User: The target is a stress responsive alpha/beta barrel protein from Actinomycetes, and the site mixes two demands. A greasy helical ridge of leucines, valine and proline wants to be buried, but glutamates flank it, and an arginine and an aspartate sit on a neighbouring strand. A binder must cover the grease without leaving those charges unanswered. I have a 77-residue minibinder as the starting point.

Target: MAVRHVFVWRVASGSSQEKIVGILNELPGKLPVIKGWSVGSHQGDTGENGAPWDGALITDFDSWTDLDRYSNDPFHLEVVEKLLPMFADRAVVDFEIGDL

Starting binder: AREELIRLVRQGDANISVSLLRAVMKDFRKANPGMKTKVKVAERMMKKAIKAVEEGDKAGIRLHARNAVELMFGKQP

The two are predicted to dock like this:
Amino acid sequence: MAVRHVFVWRVASGSSQEKIVGILNELPGKLPVIKGWSVGSHQGDTGENGAPWDGALITDFDSWTDLDRYSNDPFHLEVVEKLLPMFADRAVVDFEIGDL
Amino acid sequence: AREELIRLVRQGDANISVSLLRAVMKDFRKANPGMKTKVKVAERMMKKAIKAVEEGDKAGIRLHARNAVELMFGKQP
Repeated sequence: MAVRHVFVWRVASGSSQEKIVGILNELPGKLPVIKGWSVGSHQGDTGENGAPWDGALITDFDSWTDLDRYSNDPFHLEVVEKLLPMFADRAVVDFEIGDL
Repeated sequence: AREELIRLVRQGDANISVSLLRAVMKDFRKANPGMKTKVKVAERMMKKAIKAVEEGDKAGIRLHARNAVELMFGKQP
């Protein structure tokens, strides 16, 4: 059962969204467990539902087991260590998307 | 210990002791014996939090304890 991992963030004061996206984009070349990859910065207008998040990453995996392997991969953990000081806030949603 | 640290971090409370940080790190190491990289990263983040406590750096305490909690117990990108 394929899994979709949705991560959104707000940029910490003094940090660079361009640098955050650049660091995230190092992941798919090193981690073949990633089966889908989409990352971007917010470009839409502000909505009536509060301030938009600054960016989003969507990653897809073949299984919950593969998401766990991704989360605990040494390269991913080093990327997380670099990025955590750059986030003011974050949210995650993980869900099954079914085999097609 | 884990739940107390998470509570203090969520509240932005800088009254975090070195003994609490060390207890959480000890428990995390015991619970994750096969996760050498995750333990090493957590230890680096905890060392920064401990240094901030020892220096009385309240902003540093909040920052480094939050980052450690997020690495150890939070959701990842």

How does it sit there?

Expert: Structures and outcomes here are both computed, the verdicts resting on interface scores from predicted models; nothing is measured. In the starting model, binder helix 3 lays Thr37, Lys38, Val41 and Met45 along the target's Leu77, Glu81 and Leu84, with Arg44 salt-bridged to Glu81. Helix 4 adds Asn67 against Leu84, Glu70 paired with the target's Arg90, and Arg66 bonded to the backbone of Phe87. The C-terminal tail, Lys75 to Pro77, runs beside the strands, and Pro77 fills a pocket of Phe7, Leu24 and Val80.

User: Would methionine 35 to serine with methionine 45 to alanine hurt the binder's grip on the target?

Expert: Yes, the double mutant is predicted to bind less well, so the parent stays. Met35, in a loop, loses its contact with the target's Asn72, and position 45 no longer reaches Glu81 or Leu84. Both new side chains are smaller, which probably explains the lost contact, but the two mutations can't be separated.

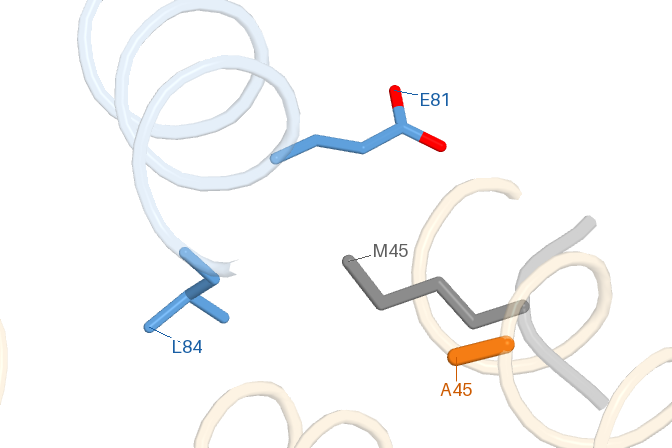
Close-up of methionine 45 to alanine, with the old side chain gray, the new one orange and the target's Glu81 and Leu84 blue. Here and below, any dashes link polar atoms that lie close in one sampled model; the text goes by what most predictions agree on, which may be fewer bonds.

User: In short, what is the expected effect of glutamate 70 to lysine plus lysine 75 to phenylalanine?

Expert: Expected to diminish binding, and by a large margin; the parent is kept. Glu70 had a salt bridge to the target's Arg90, and Lys75, in the tail, lay against Val92. The mutant's placement is too uncertain to read new contacts from. A likely factor is that lysine 70 would set positive charge against Arg90.

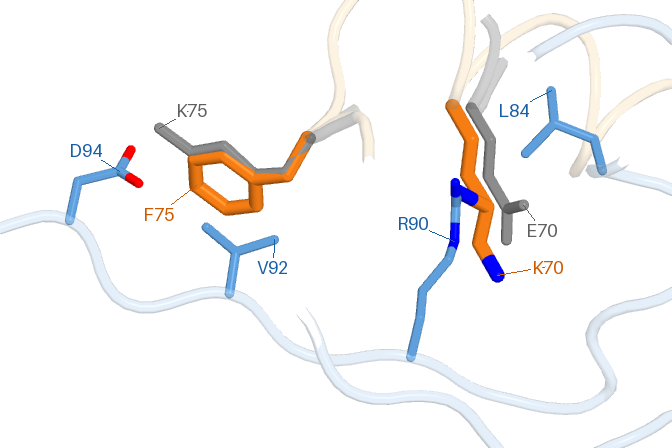
Close-up of lysine 75 to phenylalanine and glutamate 70 to lysine, with the target's Leu84, Arg90, Val92 and Asp94.

User: What happens to binding if we go with asparagine 67 to valine and alanine 68 to valine, both on helix 4?

Expert: It is predicted to improve, and this mutant becomes the parent. Asn67 touched the target's Leu84; Val67 touches Leu84 and Pro85. A nonpolar side chain plausibly suits that greasy spot better than an amide. Residue 68 has no steady target contact before or after, so its share is unknown.

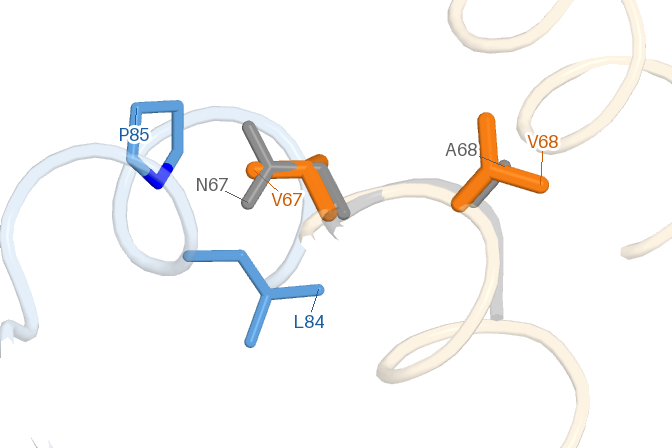
Close-up of asparagine 67 to valine and alanine 68 to valine, with the target's Leu84 and Pro85.

User: What's the verdict on leucine 71 to phenylalanine, one turn further along that helix?

Expert: Favourable: the model predicts better binding, and Phe71 joins the parent. Leu71 only grazed the target's Leu77, Val80 and Leu84, whereas Phe71 rests firmly against all three. The larger aromatic ring probably covers more of the ridge. The gain comes even though a salt bridge from Lys75 to Asp94 drops out of the model.

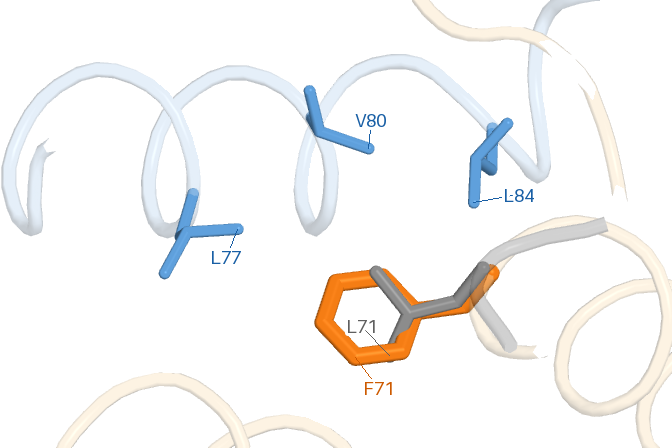
Close-up of leucine 71 to phenylalanine, with the target's Leu77, Val80 and Leu84.

User: Does lysine 38 to leucine, with glutamine 76 to lysine and proline 77 to alanine, compromise binding relative to the running best?

Expert: Yes, severely, by prediction, and the parent stands. Leu38 still touches the target's Leu77. In the tail, Lys76 leaves Val80 for Ser71, and Ala77 keeps Phe7 but gives up Leu24, Val80 and Phe87. Alanine is probably too small to fill the pocket proline occupied, though three mutations share the blame.

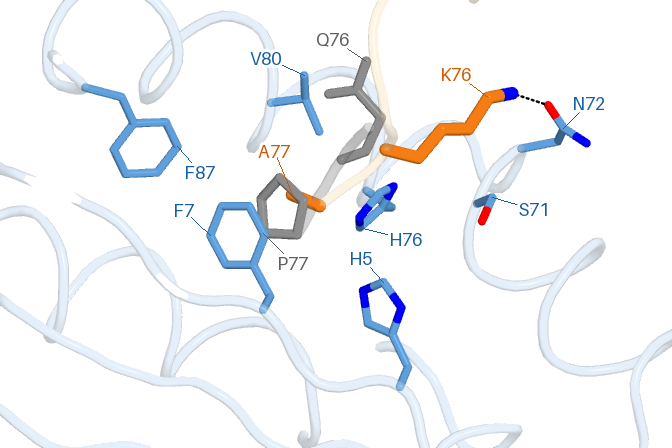
Close-up of proline 77 to alanine and glutamine 76 to lysine, with the target's His5, Phe7, Ser71, Asn72, His76, Val80 and Phe87.

User: How do threonine 37 to tryptophan and glutamine 76 to leucine together alter the interaction between binder and target?

Expert: They leave it essentially unaltered, according to the prediction, so the parent is retained. Trp37 keeps Thr37's contacts with the target's Pro74 and Leu77 and adds a hydrogen bond to Glu78. Leu76 keeps the backbone hydrogen bond to His5 and the contact with Val80, and adds Leu84. The contacts don't explain why these additions bring no gain.

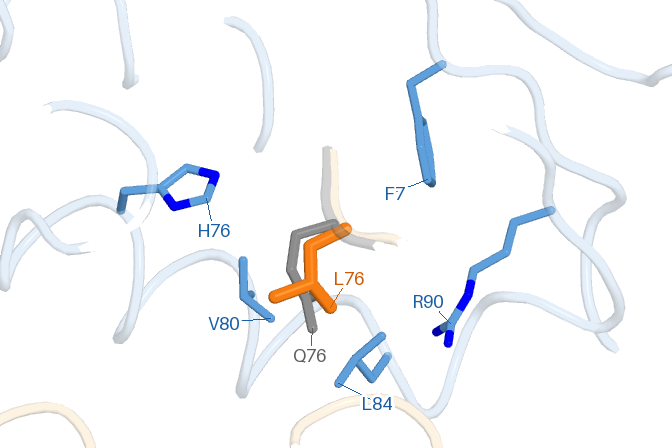
Close-up of glutamine 76 to leucine, with the target's Phe7, His76, Val80, Leu84 and Arg90.

User: Would leucine 8 to alanine, on helix 1, hurt the grip?

Expert: No, binding is predicted to hold steady, and the parent is unchanged. Residue 8 has no steady contact with the target as leucine or as alanine, so trimming it probably takes nothing from the interface.

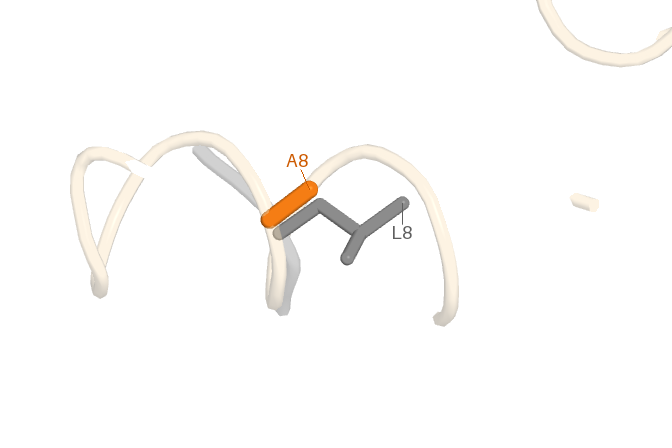
Close-up of leucine 8 to alanine, where no target residue is close enough to be drawn.

User: And what is the expected effect of alanine 1 to proline, at the very start of the chain?

Expert: Expected to have no real effect; the parent carries on. Like residue 8, residue 1 makes no steady target contact with either side chain, which fits the flat result.

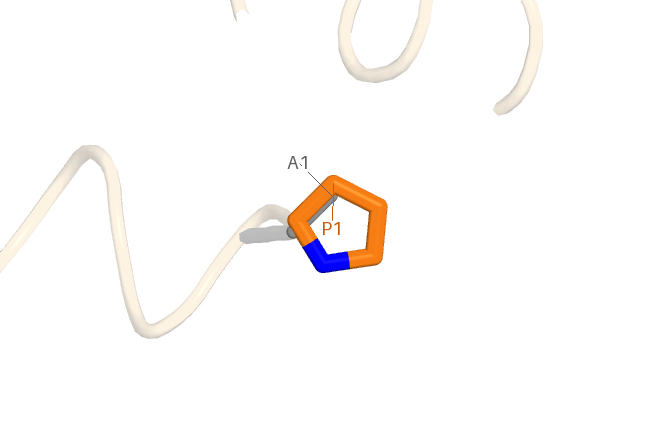
Close-up of alanine 1 to proline, where no target residue is close enough to be drawn.

User: What happens if we go with lysine 38 to leucine, methionine 45 to asparagine and valine 67 to tryptophan?

Expert: Binding gets much weaker in the prediction, and the mutant is dropped. Leu38 again holds the target's Leu77. Asn45 swaps Met45's contact with Glu81 for a hydrogen bond to it. Trp67 keeps Leu84 but trades Pro85 for Glu81, and Arg66 loses its bond to the backbone of Phe87. Tryptophan may be too bulky here, but the trio doesn't isolate it.

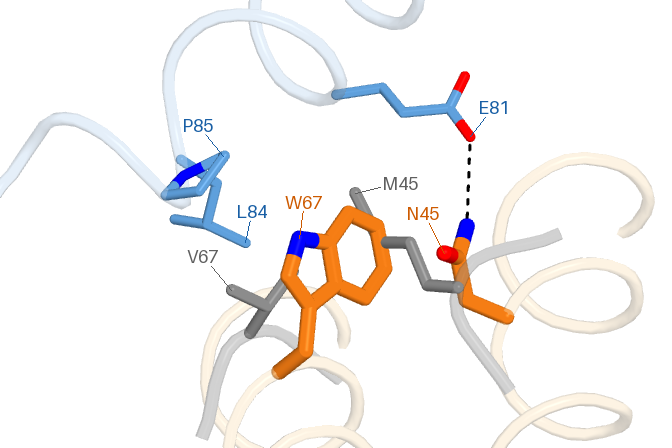
Close-up of valine 67 to tryptophan and methionine 45 to asparagine, with the target's Glu81, Leu84 and Pro85.

User: What's the verdict on methionine 45 to arginine with glutamate 70 to leucine?

Expert: Unfavourable, with weaker predicted binding; the parent stays. Arg45 gains a salt bridge to the target's Glu81, while Leu70 still touches Leu84 and Arg90 but can't pair with the arginine's charge. Losing that salt bridge is a plausible cost, one the new bridge at 45 doesn't make up for.

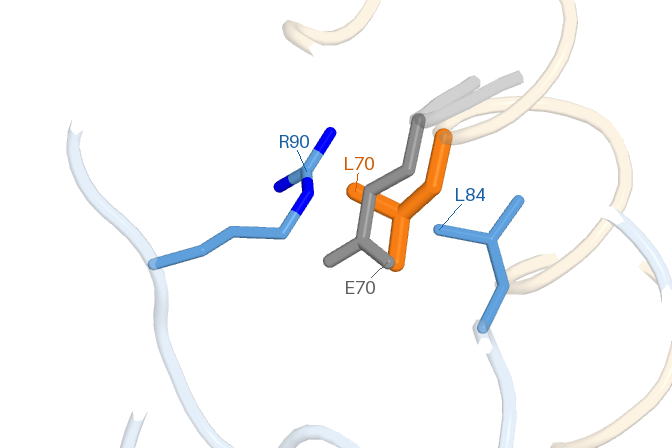
Close-up of glutamate 70 to leucine, with the target's Leu84 and Arg90.

User: Does valine 41 to alanine plus methionine 45 to leucine compromise binding relative to the running best?

Expert: Yes, it is predicted to compromise it badly, and the parent holds. Val41, midway along helix 3, rests on the target's Glu81; Ala41 scarcely reaches it. Leu45 keeps Met45's contact with the same residue. Arg44 also loses a salt bridge to Glu78. The smaller side chain at 41 is a reasonable suspect, not a proven one.

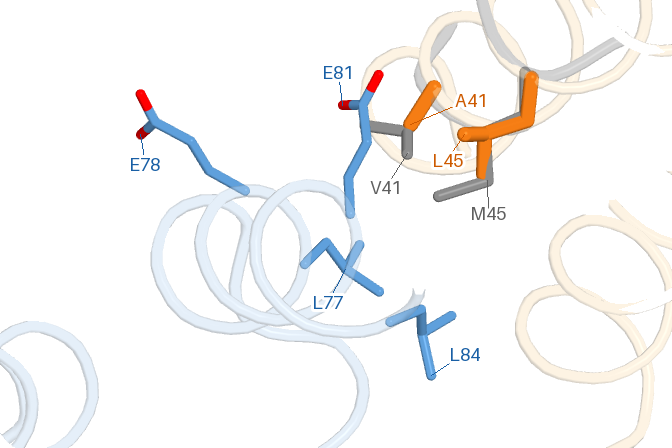
Close-up of valine 41 to alanine and methionine 45 to leucine, with the target's Leu77, Glu78, Glu81 and Leu84.

User: How does valine 41 to isoleucine, alongside leucine 8 to alanine and arginine 29 to lysine, alter the interaction?

Expert: Overall it is predicted to leave binding about where it was, and the parent remains. Ile41 holds Glu81 and spreads onto the target's Leu77 and Glu78, but Arg44 loses its salt bridge to Glu78. Those changes may offset each other. Residues 8 and 29 have no steady target contact in either version.

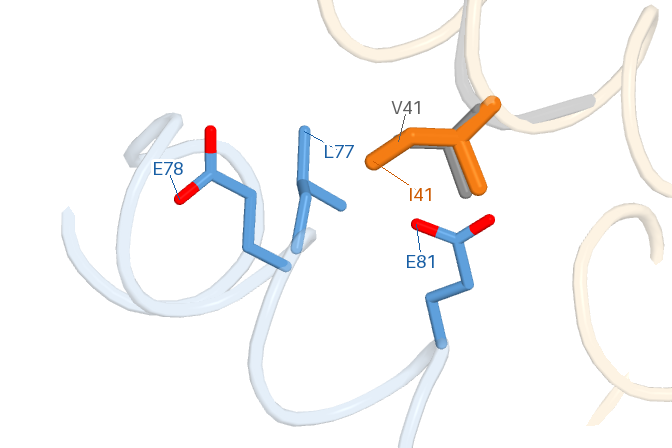
Close-up of valine 41 to isoleucine, with the target's Leu77, Glu78 and Glu81.

User: Would leucine 8 to alanine, methionine 45 to leucine and glycine 74 to glutamate hurt the grip?

Expert: No, together they are predicted to improve it, and all three enter the parent. Leu45 keeps the contact with the target's Glu81, Glu74 grazes Arg90 much as Gly74 did, and Lys75 regains its salt bridge to Asp94. Alanine 8 was neutral alone, but the contacts don't show which of the other two matters. Added negative charge near Arg90 may help.

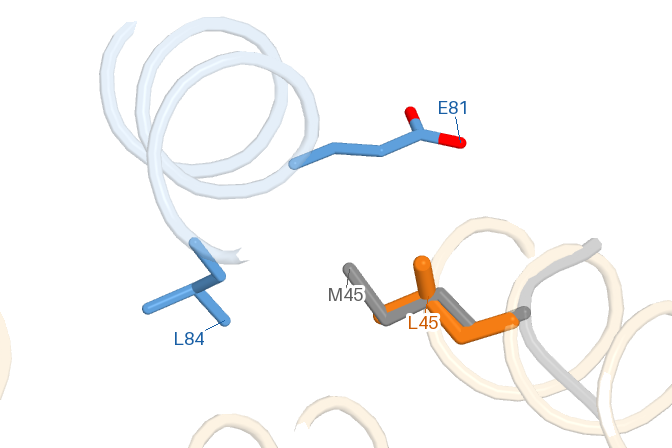
Close-up of methionine 45 to leucine, with the target's Glu81 and Leu84.

User: What is the expected effect of valine 41 to glutamine, glutamate 74 to arginine and proline 77 to leucine?

Expert: Expected to diminish binding greatly, so the parent is kept. Gln41 exchanges Glu81 for the target's Leu77, including a hydrogen bond to its backbone. Leu77 of the binder keeps proline's contacts and even adds the target's Leu83. Arg74, however, sits against Arg90, and that like-charge repulsion is a probable part of the loss.

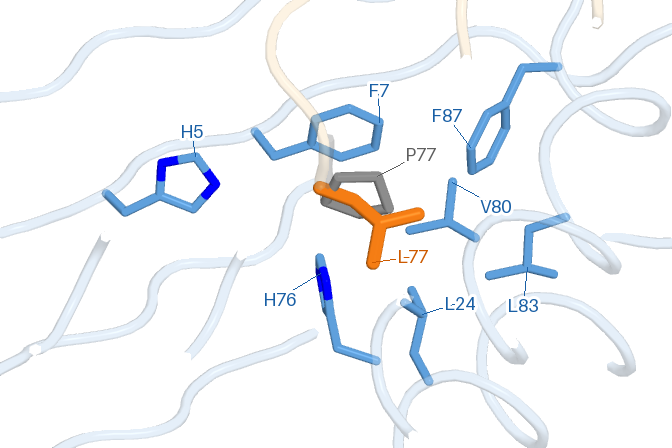
Close-up of proline 77 to leucine, with the target's His5, Phe7, Leu24, His76, Val80, Leu83 and Phe87.

User: What happens to binding with glutamate 74 to proline and proline 77 to aspartate?

Expert: It gets far weaker by prediction, and the parent survives. Pro74 still only grazes the target's Arg90, but Asp77 abandons the pocket of Phe7, Leu24, Val80 and Phe87 and just brushes Val92. A charged side chain is a poor match for that greasy pocket, which likely contributes. Glu70's salt bridge to Arg90 disappears too.

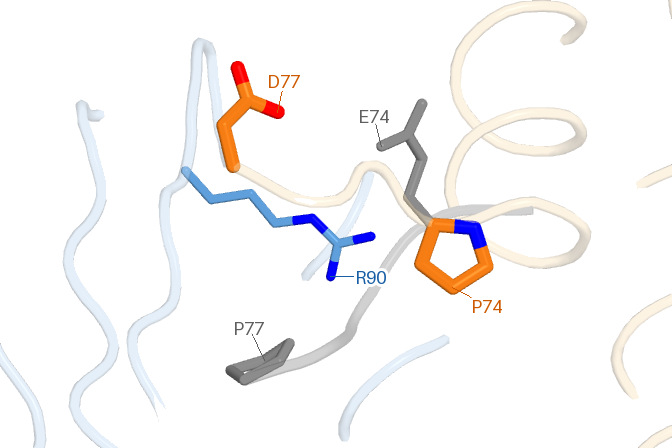
Close-up of proline 77 to aspartate and glutamate 74 to proline, with the old binder laid onto the new pose and the target's Arg90 drawn.

User: What's the verdict on glutamate 74 to alanine by itself?

Expert: Neutral: predicted binding is about the same, and the parent keeps Glu74. Alanine grazes the target's Arg90 just as glutamate does, so the acid at 74 probably contributes little of its own.

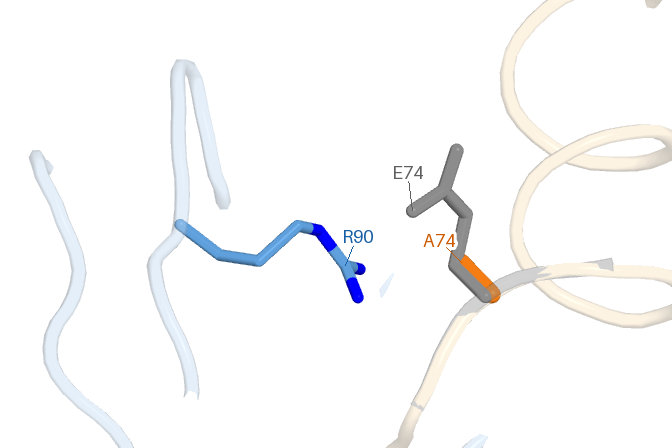
Close-up of glutamate 74 to alanine, with the target's Arg90.

User: Does glutamate 70 to aspartate compromise binding relative to the parent?

Expert: No, it is predicted to match it, so the parent is not replaced. Asp70 keeps the contacts with the target's Leu84 and Arg90 and the salt bridge to Arg90. Both side chains carry the same negative charge, which probably explains the tie.

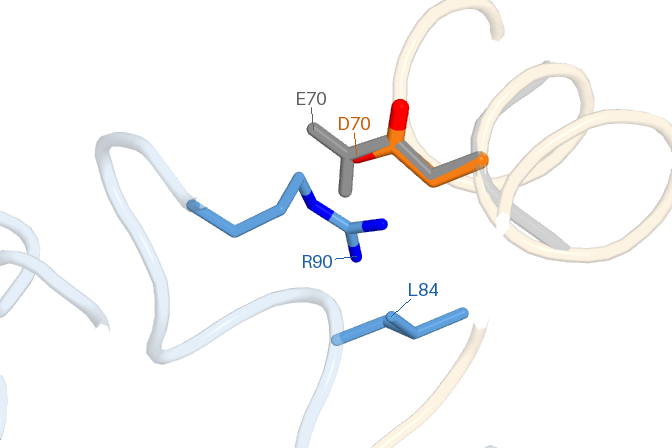
Close-up of glutamate 70 to aspartate, with the target's Leu84 and Arg90.

User: Which design is best overall, then?

Expert: The parent that took in Ala8, Leu45 and Glu74, on top of Val67, Val68 and Phe71. It is predicted to bind far better than the start, with a confidently modelled interface, though whether it really binds is unknown.

Best design: AREELIRAVRQGDANISVSLLRAVMKDFRKANPGMKTKVKVAERLMKKAIKAVEEGDKAGIRLHARVVVEFMFEKQP

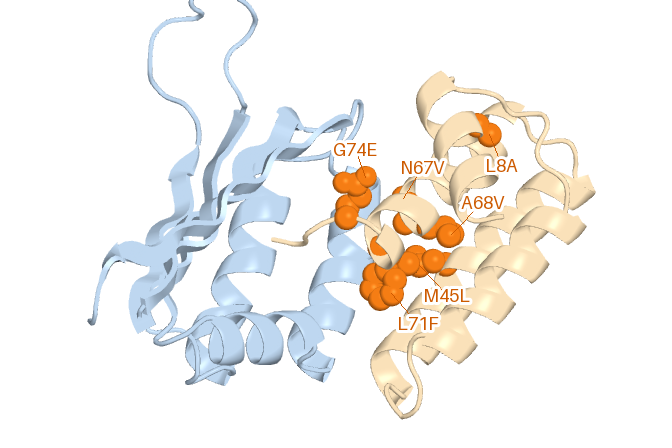
The whole final complex, target pale blue and binder pale orange, with the side chains that differ from the start as orange spheres.

User: What does this target want from a binder?

Expert: The predictions favor grease on the ridge and matched charge at its edges. Position 71 gives the clearest lesson, since phenylalanine helped there alone, over the target's Leu77, Val80 and Leu84. Position 67 seems to want a modest nonpolar side chain such as valine. At 41, valine or isoleucine serves, while alanine and glutamine appeared only in losing combinations. At 45, leucine looks suitable, though it also featured in one loss; alanine, asparagine and arginine came only with losses.

Position 70 should carry an acid facing Arg90: aspartate equals glutamate, while lysine and leucine fell in paired mutants. Position 74 tolerates alanine or glutamate, but arginine there risks repulsion. Proline 77 is best left alone, since alanine, leucine and aspartate all came with large losses, always in company. Positions 1 and 8 lie off the interface, and changing them alone is predicted to gain nothing.